The target, the ribbon-helix-helix antitoxin of a bacterial toxin-antitoxin system: MMTFKDRYLAGEVEFEAIDDYVEEWNGSDDPRTLAQFLGLNEEEEDVWIEESDEALQALLDSKK

The starting antibody Fv: VH: EVQLQQSGAELVKPGSSVKISCKTSGDRFRRADGNWVKQSHGKSLEWIGNIYKGRQEARYNQKFKGKATLTVDKSSSTAYIQLNSLTSEDSAVYYCARQSIIRVTNNDKFFDYWGQGTTLTVSS VL: DIVMTQSPASLSASVGDTVTITCRASEFIENVVTWYQQKQGGSPQLLVYAGSEVNDAVPSRFSGSGSGTQFSLKINRLQPEDFGTYYCQHNYEDPDAFGGGTKLEIK

This is the structural model for those sequences.
């Protein structure tokens, strides 16, 4: 199953689609953390939590 | 540090409506869930519902459907509960609480920060 | 809906005692149980989550245990500041539910 990060880097979804994945995770029995479910590594998770959405998006964009 | 600041106590008449606010400060992560909890005098805590700030979508305890409406203003980091058709049974302290969704699994969900509570008194 | 049955409803104990508070879930909820402390005049505060994970800054004399349907909160070497009401909660499925509370009074 492709993660949010995989689909975003492939140009298949906009960044705002992250909320759909958060809601899917929240409503599921998935044993992973939210970051794992989204496909985020530790650096990306830290940026998202401690900085901003915009910073995470910029970091992901740098990997396209 | 994260703080949840609720609006002040309300004294209202039966049949009216009230809107209680809960502003979050000190939280850079804007996708935390907001929960609302009712505590009647001498009674336990009751979960009212949850609203996800990212999509502003609410889920309700069936007991409170039609009574409560949850909304958020994402730009001001403020959550709201509106309570309608008030009766004396609605007199209680109402809390907002943040549900942690970061660095946890679905088995670790909990309310890590609580507002100070808003006392609602519905007089006859 | 899943019901949390908490016991005892009230408890008196002396400073230095060890006390145990229990919660029983009406259905299997794994370890998705959280414990809160509410002091007089205050809001609930997180103590333990995921059945046994002690929140940061919570004294080590607090511990949680259990899984499935039976859960306990244990307080060793009870201190005067531990006075208040304790609640368990499940977040296993909607609706969330709290136990009825345990009022802890210090002799």

The site was an acidic surface spanning the target's helical stretch from Ile18 to Asn26, the loop after it, and helical residues from Glu45 to Asp53. Among the charges lay the nonpolar side chains of Val22, Trp25, Leu34, Trp48 and Ile49. Binder residues are marked HC (heavy chain) or LC (light chain) and numbered sequentially along each chain; unmarked residues belong to the target. All structures and binding effects described here were computed, not measured.

The first variant was HC R28T+G54V. HC Arg28, in CDR-H1, had grazed Ile49, Glu50 and Glu51, and HC Gly54, in CDR-H2, had grazed Asp19. The pair brought a predicted decline in binding, and the starting design remained the current lead. No reliable pose emerged. Losing a positive charge near glutamates or crowding a glycine position could each have been responsible.

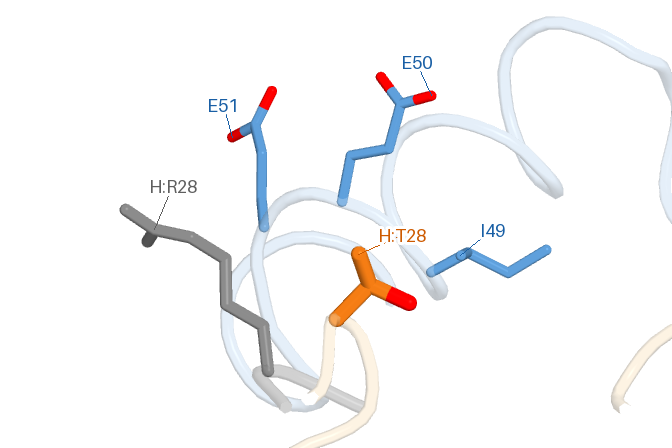
HC R28T near Ile49, Glu50 and Glu51, overlaid on the earlier pose, with the old side chain gray, the new one orange and target residues blue. In every panel, a dashed line is a polar contact in that particular model; the discussion ignores those that don't recur across predictions.

HC F29R+Y52D+G54V+R103F reached all three heavy-chain loops. HC Phe29 had rested on Trp48 and Ile49, while HC Tyr52 hydrogen-bonded to Asp19 and lay against Val22 and Glu23. HC Gly54 bordered Asp19, and HC Arg103 formed salt bridges with Asp46 and Glu50. Predicted binding went down sharply. The complex could not be placed with confidence, plausibly because aromatic packing and charge pairing were removed together.

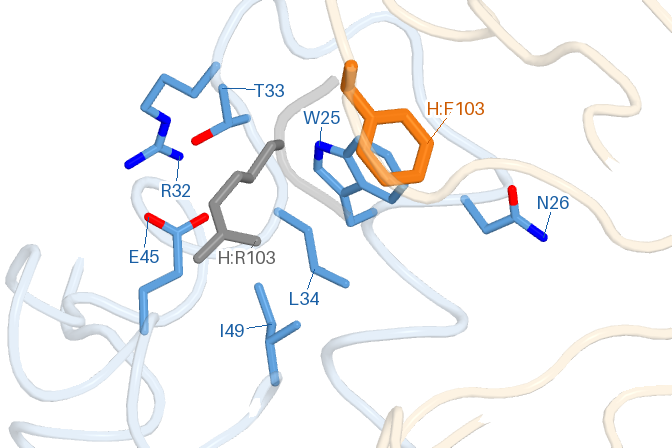
HC R103F overlaid on the earlier pose, with Trp25, Leu34, Glu45 and Ile49 among the residues drawn.

LC D96W replaced a CDR-L3 aspartate that had no lasting contact with the target. It left the antibody an about equally good binder in the prediction and was not kept. The tryptophan made no contact either, and the heavy-chain contacts changed only modestly.

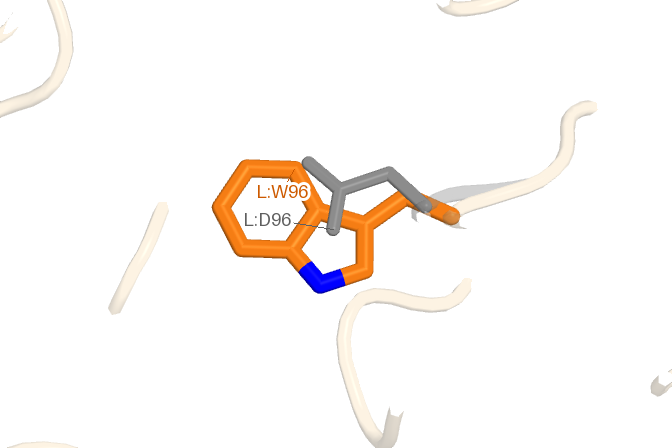
LC D96W, with no target residue close enough to draw.

HC K53T + LC E30N+V32Q+D94L changed four residues, none in steady contact with the target. Relative to the current lead, this variant was predicted to bind better, and all four substitutions were carried forward. The new residues also stayed clear of the target, so contacts did not explain the gain.

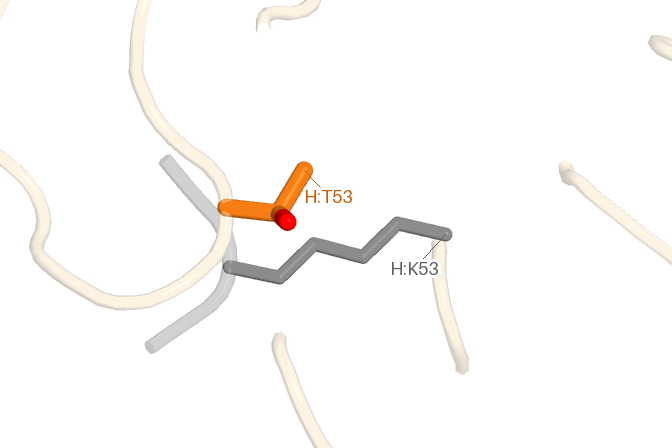
HC K53T, with no target residue within drawing range.

HC N106F altered a CDR-H3 asparagine that lay against Trp25 and hydrogen-bonded to the backbone of Trp25, Ser28 and Asp30. What followed was a large predicted decline in binding, with no dependable pose. A phenyl ring cannot supply an amide's hydrogen bonds, so the binder probably lost its hold on the target loop.

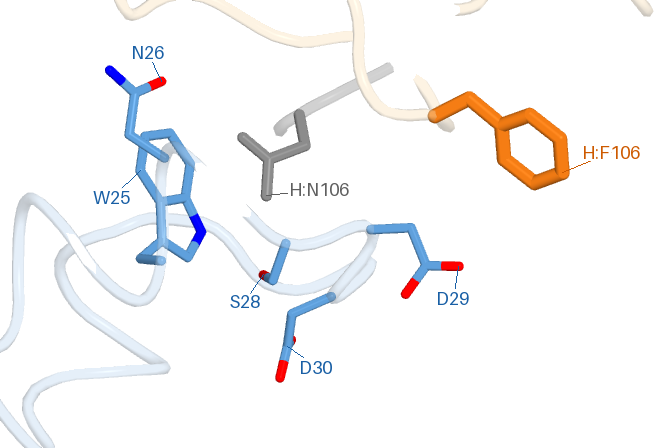
HC N106F overlaid on the earlier pose, beside Trp25, Asn26, Ser28, Asp29 and Asp30.

Next came HC R28K+R59S. In the current lead, HC Arg28 hydrogen-bonded to the Glu51 backbone and HC Arg59 brushed Asn26. With both substitutions, predicted binding went down. HC Lys28 only skimmed Trp48, Ile49 and Glu50, HC Ser59 made no steady contact, and HC Thr105 left Pro31. Lysine preserved the charge but not the hydrogen bond, though either substitution could have caused the loss.

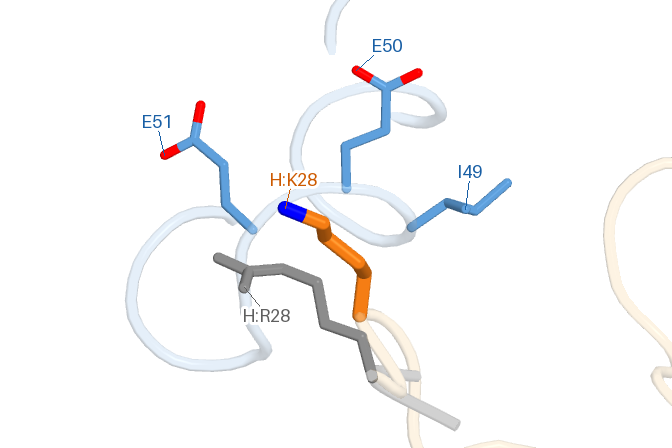
HC R28K beside Ile49, Glu50 and Glu51.

HC R31H replaced a CDR-H1 arginine that formed salt bridges with Asp19 and Asp53 and leaned on Trp48. It left the antibody a weaker predicted binder. The histidine settled instead against Val22 and Glu23, hydrogen-bonding to Glu23 and, through its backbone, to Asn26, while HC Arg28 took over the pairing with Asp53. Shorter and mostly neutral, histidine apparently could not span the aspartates as arginine had.

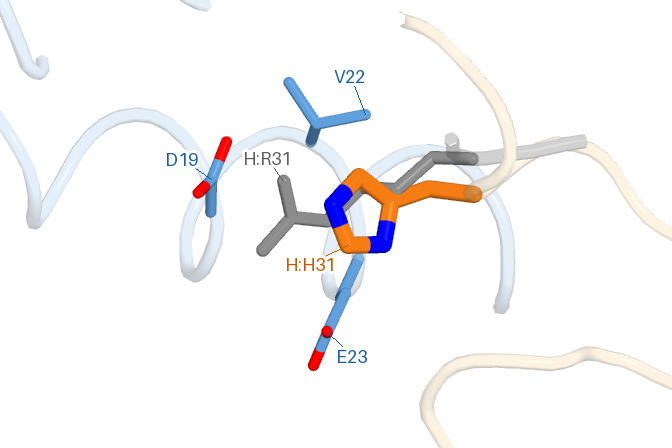
HC R31H with Asp19, Val22 and Glu23, the old binder overlaid on the new pose.

HC D33P+Y52K changed the aspartate that hydrogen-bonded to Asn26 and the tyrosine lying across Asp19, Val22 and Glu23. Against the current lead, the variant was predicted to bind far worse, and its pose was uncertain. Proline may have distorted CDR-H1, or lysine, despite a suitable charge, may have been a poor substitute for a flat ring.

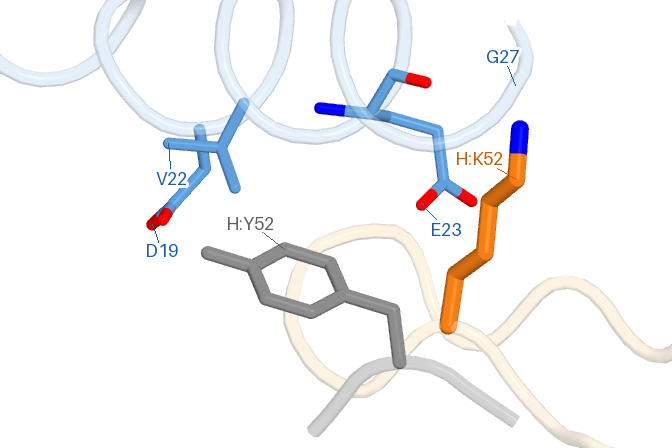
HC Y52K overlaid on the earlier pose, near Asp19, Val22, Glu23 and Gly27.

HC R31Y+I102L again replaced the arginine between Asp19 and Asp53, along with a CDR-H3 isoleucine that touched Ile49. The result was a predicted decline in binding, without a trustworthy pose. Loss of the salt bridges would fit the histidine result, although the leucine's share was unknown.

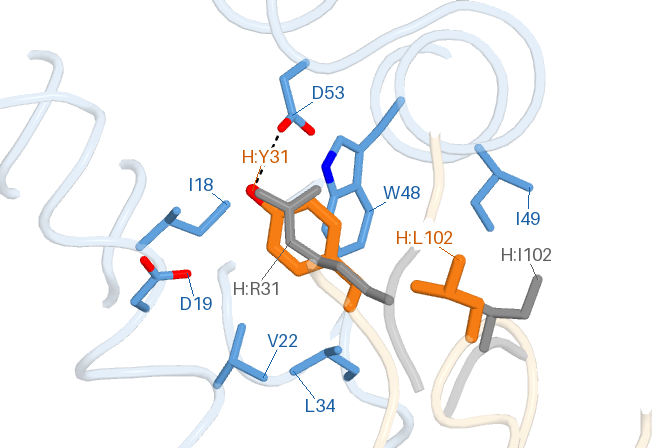
HC R31Y+I102L, with Asp19, Trp48, Ile49 and Asp53 among the residues drawn.

In HC D33F+I101L, the outgoing aspartate had hydrogen-bonded to Asn26 and the isoleucine had nestled against Trp25 and Leu34. Predicted binding went up, and this variant became the current lead. HC Phe33 packed against Glu23 and Asn26, HC Leu101 kept the isoleucine's partners, and HC Arg59 gained a salt bridge with Glu23, though HC Thr105 left Pro31. Trading a negative charge for a ring beside Glu23 may have helped, but neither substitution was tested alone.

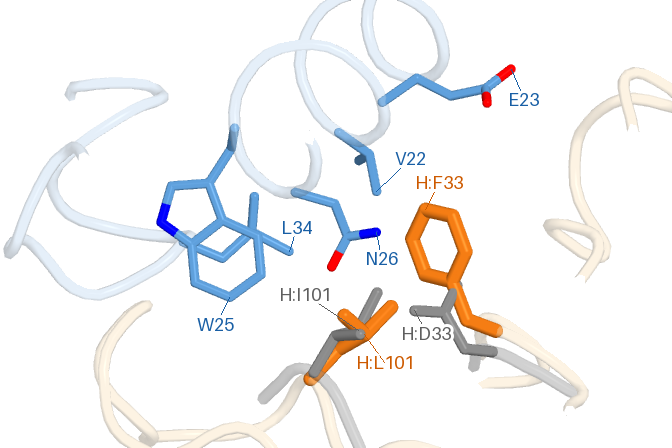
HC D33F+I101L with Val22, Glu23, Trp25, Asn26 and Leu34.

HC F33R+Y52Q then replaced that phenylalanine and the tyrosine over Asp19, Val22 and Glu23. This left a much weaker predicted binder with no well-defined pose. Both new residues could in principle bond to carboxylates, which suggested that this helix needed ring packing more than added polar groups.

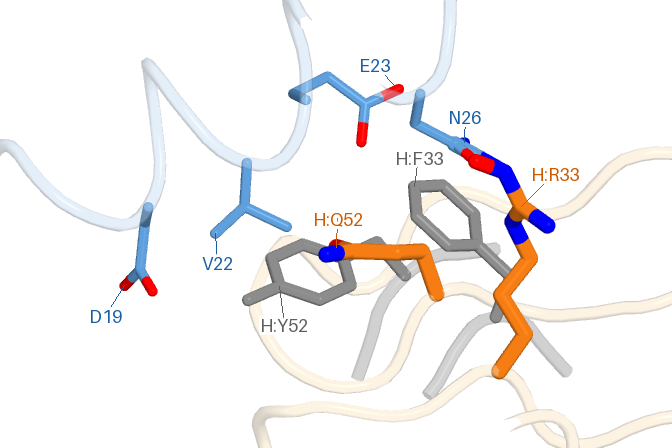
HC F33R+Y52Q near Asp19, Val22, Glu23 and Asn26.

HC R55T+Q99E+R103S+N106H came next. HC Arg55 had paired with Asp20 while lying along Asp19 and Glu23, and HC Gln99 had hydrogen-bonded to Asn26. HC Arg103 paired with Asp46, and HC Asn106 held the loop backbone. Compared with the current lead, predicted binding was far worse. HC Thr55 hydrogen-bonded to Glu23, but HC Glu99 lost contact and HC Ser103 merely brushed Thr33. HC His106 kept the backbone bonds to Trp25 and Ser28 but not Asp30. The shift toward negative charge probably also suited this acidic site poorly.

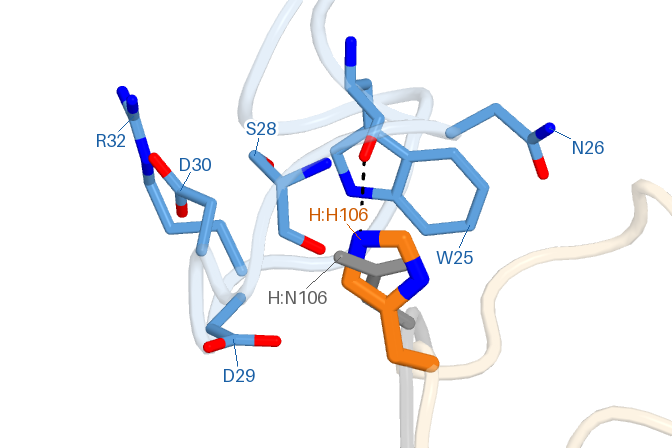
HC N106H with Trp25, Asn26, Ser28, Asp29, Asp30 and Arg32.

HC R55T was then made alone, removing the arginine that paired with Asp20. It brought a predicted improvement in binding and was carried forward. The threonine kept the packing on Asp19 and Glu23 and hydrogen-bonded to Glu23. Elsewhere, HC Thr105 reached Arg32 and HC Arg28 lost a bond to the Glu50 backbone. A short hydroxyl side chain may have fitted better than a flexible arginine, and the preceding loss now pointed to the other three substitutions.

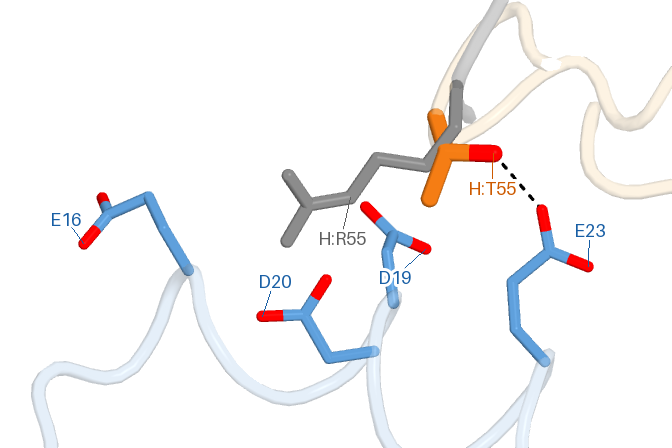
HC R55T with Glu16, Asp19, Asp20 and Glu23.

HC Y52W enlarged the ring that hydrogen-bonded to Asp19 and covered Asp19, Val22 and Glu23. Predicted binding fell steeply. Tryptophan kept the hydrogen bond and still touched Val22 and Glu23, but it no longer packed on Asp19, and HC Phe29 came away from Trp48 and Ile49. The extra bulk seemingly disturbed the fit beyond its own position.

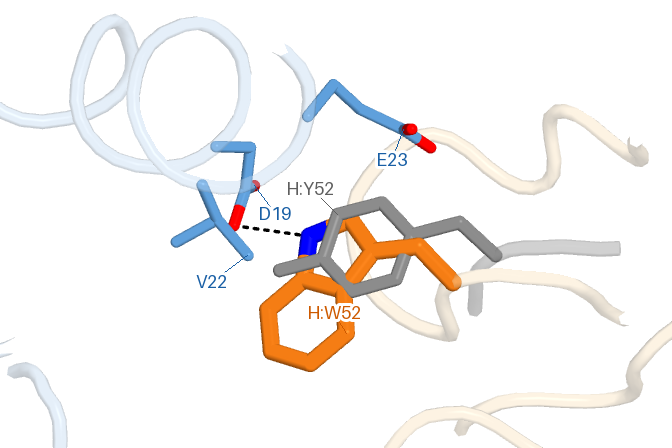
HC Y52W against Asp19, Val22 and Glu23.

HC F29W+F33L changed the phenylalanine on Trp48 and Ile49 and the one on Glu23 and Asn26. The pair made the antibody a far weaker binder in the prediction. HC Trp29 retained its partners, whereas HC Leu33 scarcely reached Asn26. The hydrogen bonds from HC Thr55 and HC Gln99 disappeared, as did the contact of HC Leu101 with Leu34. Either an oversized ring or an underfilled space could have loosened the interface.

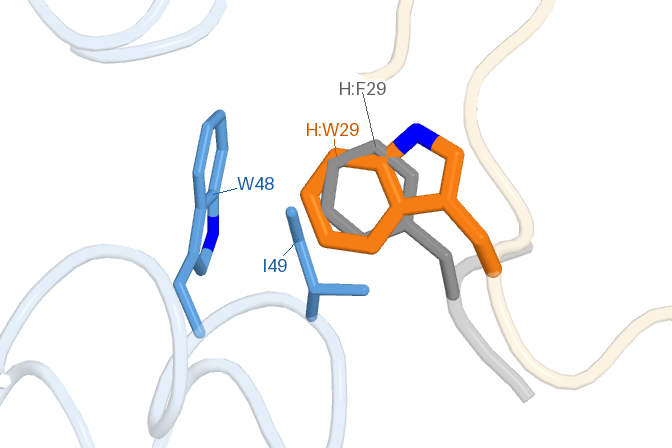
HC F29W against Trp48 and Ile49.

HC F29S+T105E+N106Y + LC N91Y replaced the ring on Trp48 and Ile49, the threonine on Arg32 and Thr33, the asparagine on the loop backbone, and a light-chain residue without steady contact. Relative to the current lead, it was expected to bind much worse. The pose shifted: HC Ser29 and LC Tyr91 had no steady contact, and HC Glu105 and HC Tyr106 only grazed Thr33. New backbone bonds from HC Asn107 and HC Lys109 evidently did not compensate.

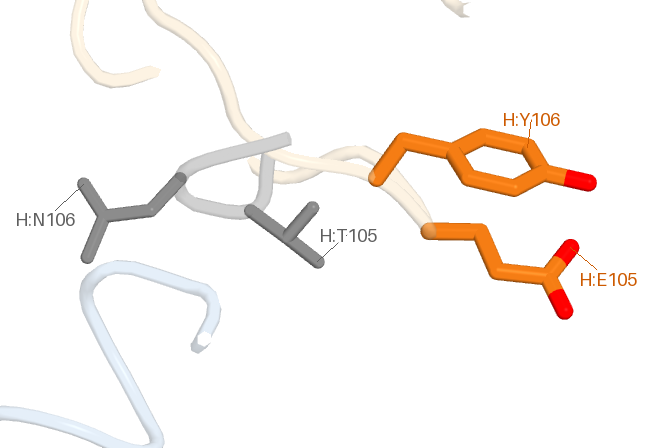
HC T105E+N106Y, the old binder overlaid on the new pose, with no target residue near enough to draw.

HC F29P changed only the phenylalanine on Trp48 and Ile49. It produced a large predicted decline in binding. Proline made no lasting contact, and HC Thr105 lost Arg32. Uncovering the hydrophobic patch was the likely cost, perhaps compounded by a constrained backbone.

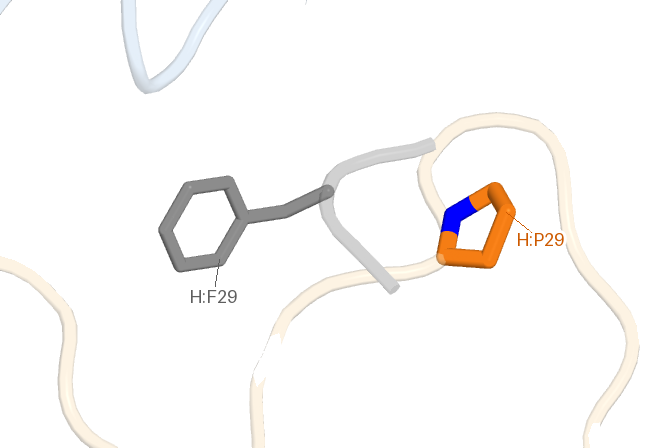
HC F29P, the old binder overlaid on the new pose, with no target residue in range.

HC F29L+R59K replaced the same phenylalanine and the arginine paired with Glu23. Predicted binding went down. HC Leu29 reached Trp48 but not Ile49, HC Lys59 barely met Glu23, and HC Thr105 again lost Arg32. Each substitution preserved the general chemistry but apparently lacked the necessary reach.

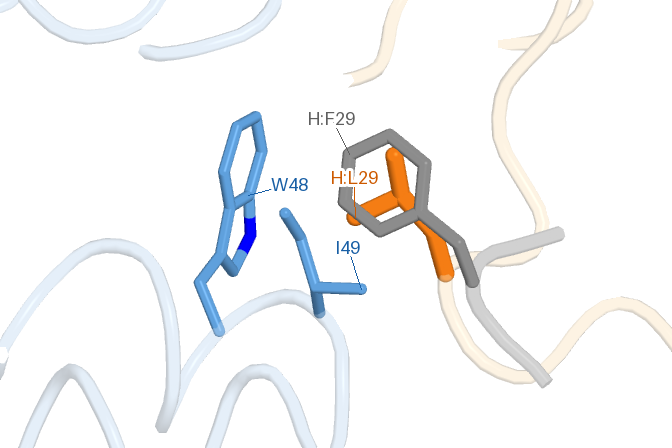
HC F29L beside Trp48 and Ile49.

The best design overall carried HC D33F+K53T+R55T+I101L + LC E30N+V32Q+D94L. It had a confidently modelled interface and was predicted to bind far better than the start.

Its sequence: VH: EVQLQQSGAELVKPGSSVKISCKTSGDRFRRAFGNWVKQSHGKSLEWIGNIYTGTQEARYNQKFKGKATLTVDKSSSTAYIQLNSLTSEDSAVYYCARQSLIRVTNNDKFFDYWGQGTTLTVSS VL: DIVMTQSPASLSASVGDTVTITCRASEFINNQVTWYQQKQGGSPQLLVYAGSEVNDAVPSRFSGSGSGTQFSLKINRLQPEDFGTYYCQHNYELPDAFGGGTKLEIK

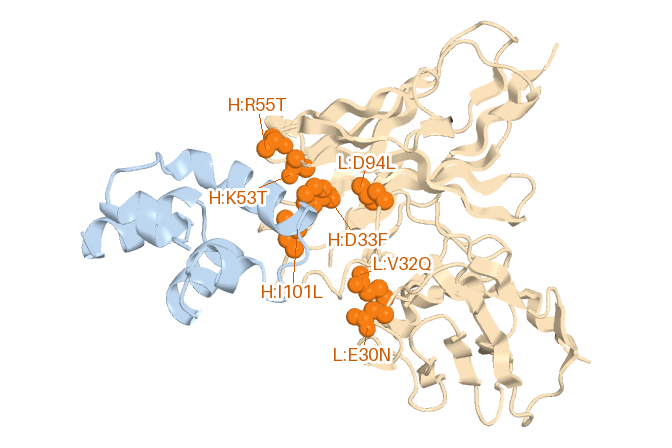
The final complex, target pale blue and binder pale orange, with side chains that differ from the start as orange spheres.

The predictions favored an interface carried by the heavy chain, with aromatic rings of the proper size: phenylalanine at HC 29 over Trp48 and Ile49, and tyrosine at HC 52 across Asp19, Val22 and Glu23. They favored arginine at HC 31 between Asp19 and Asp53, asparagine at HC 106 for the loop backbone, and a small hydroxyl side chain at HC 55 beside Glu23. Combined substitutions gave less direct support to phenylalanine at HC 33, aliphatic residues at HC 101 and 102, and arginines at HC 59 and 103, facing Glu23 and Asp46.

The changes to avoid, by these predictions, were shrinking or enlarging the key rings, exchanging them for polar residues, putting a ring at HC 106, and removing the charge at HC 31. Even on this acidic target, positive charge appeared to help only where it also fitted.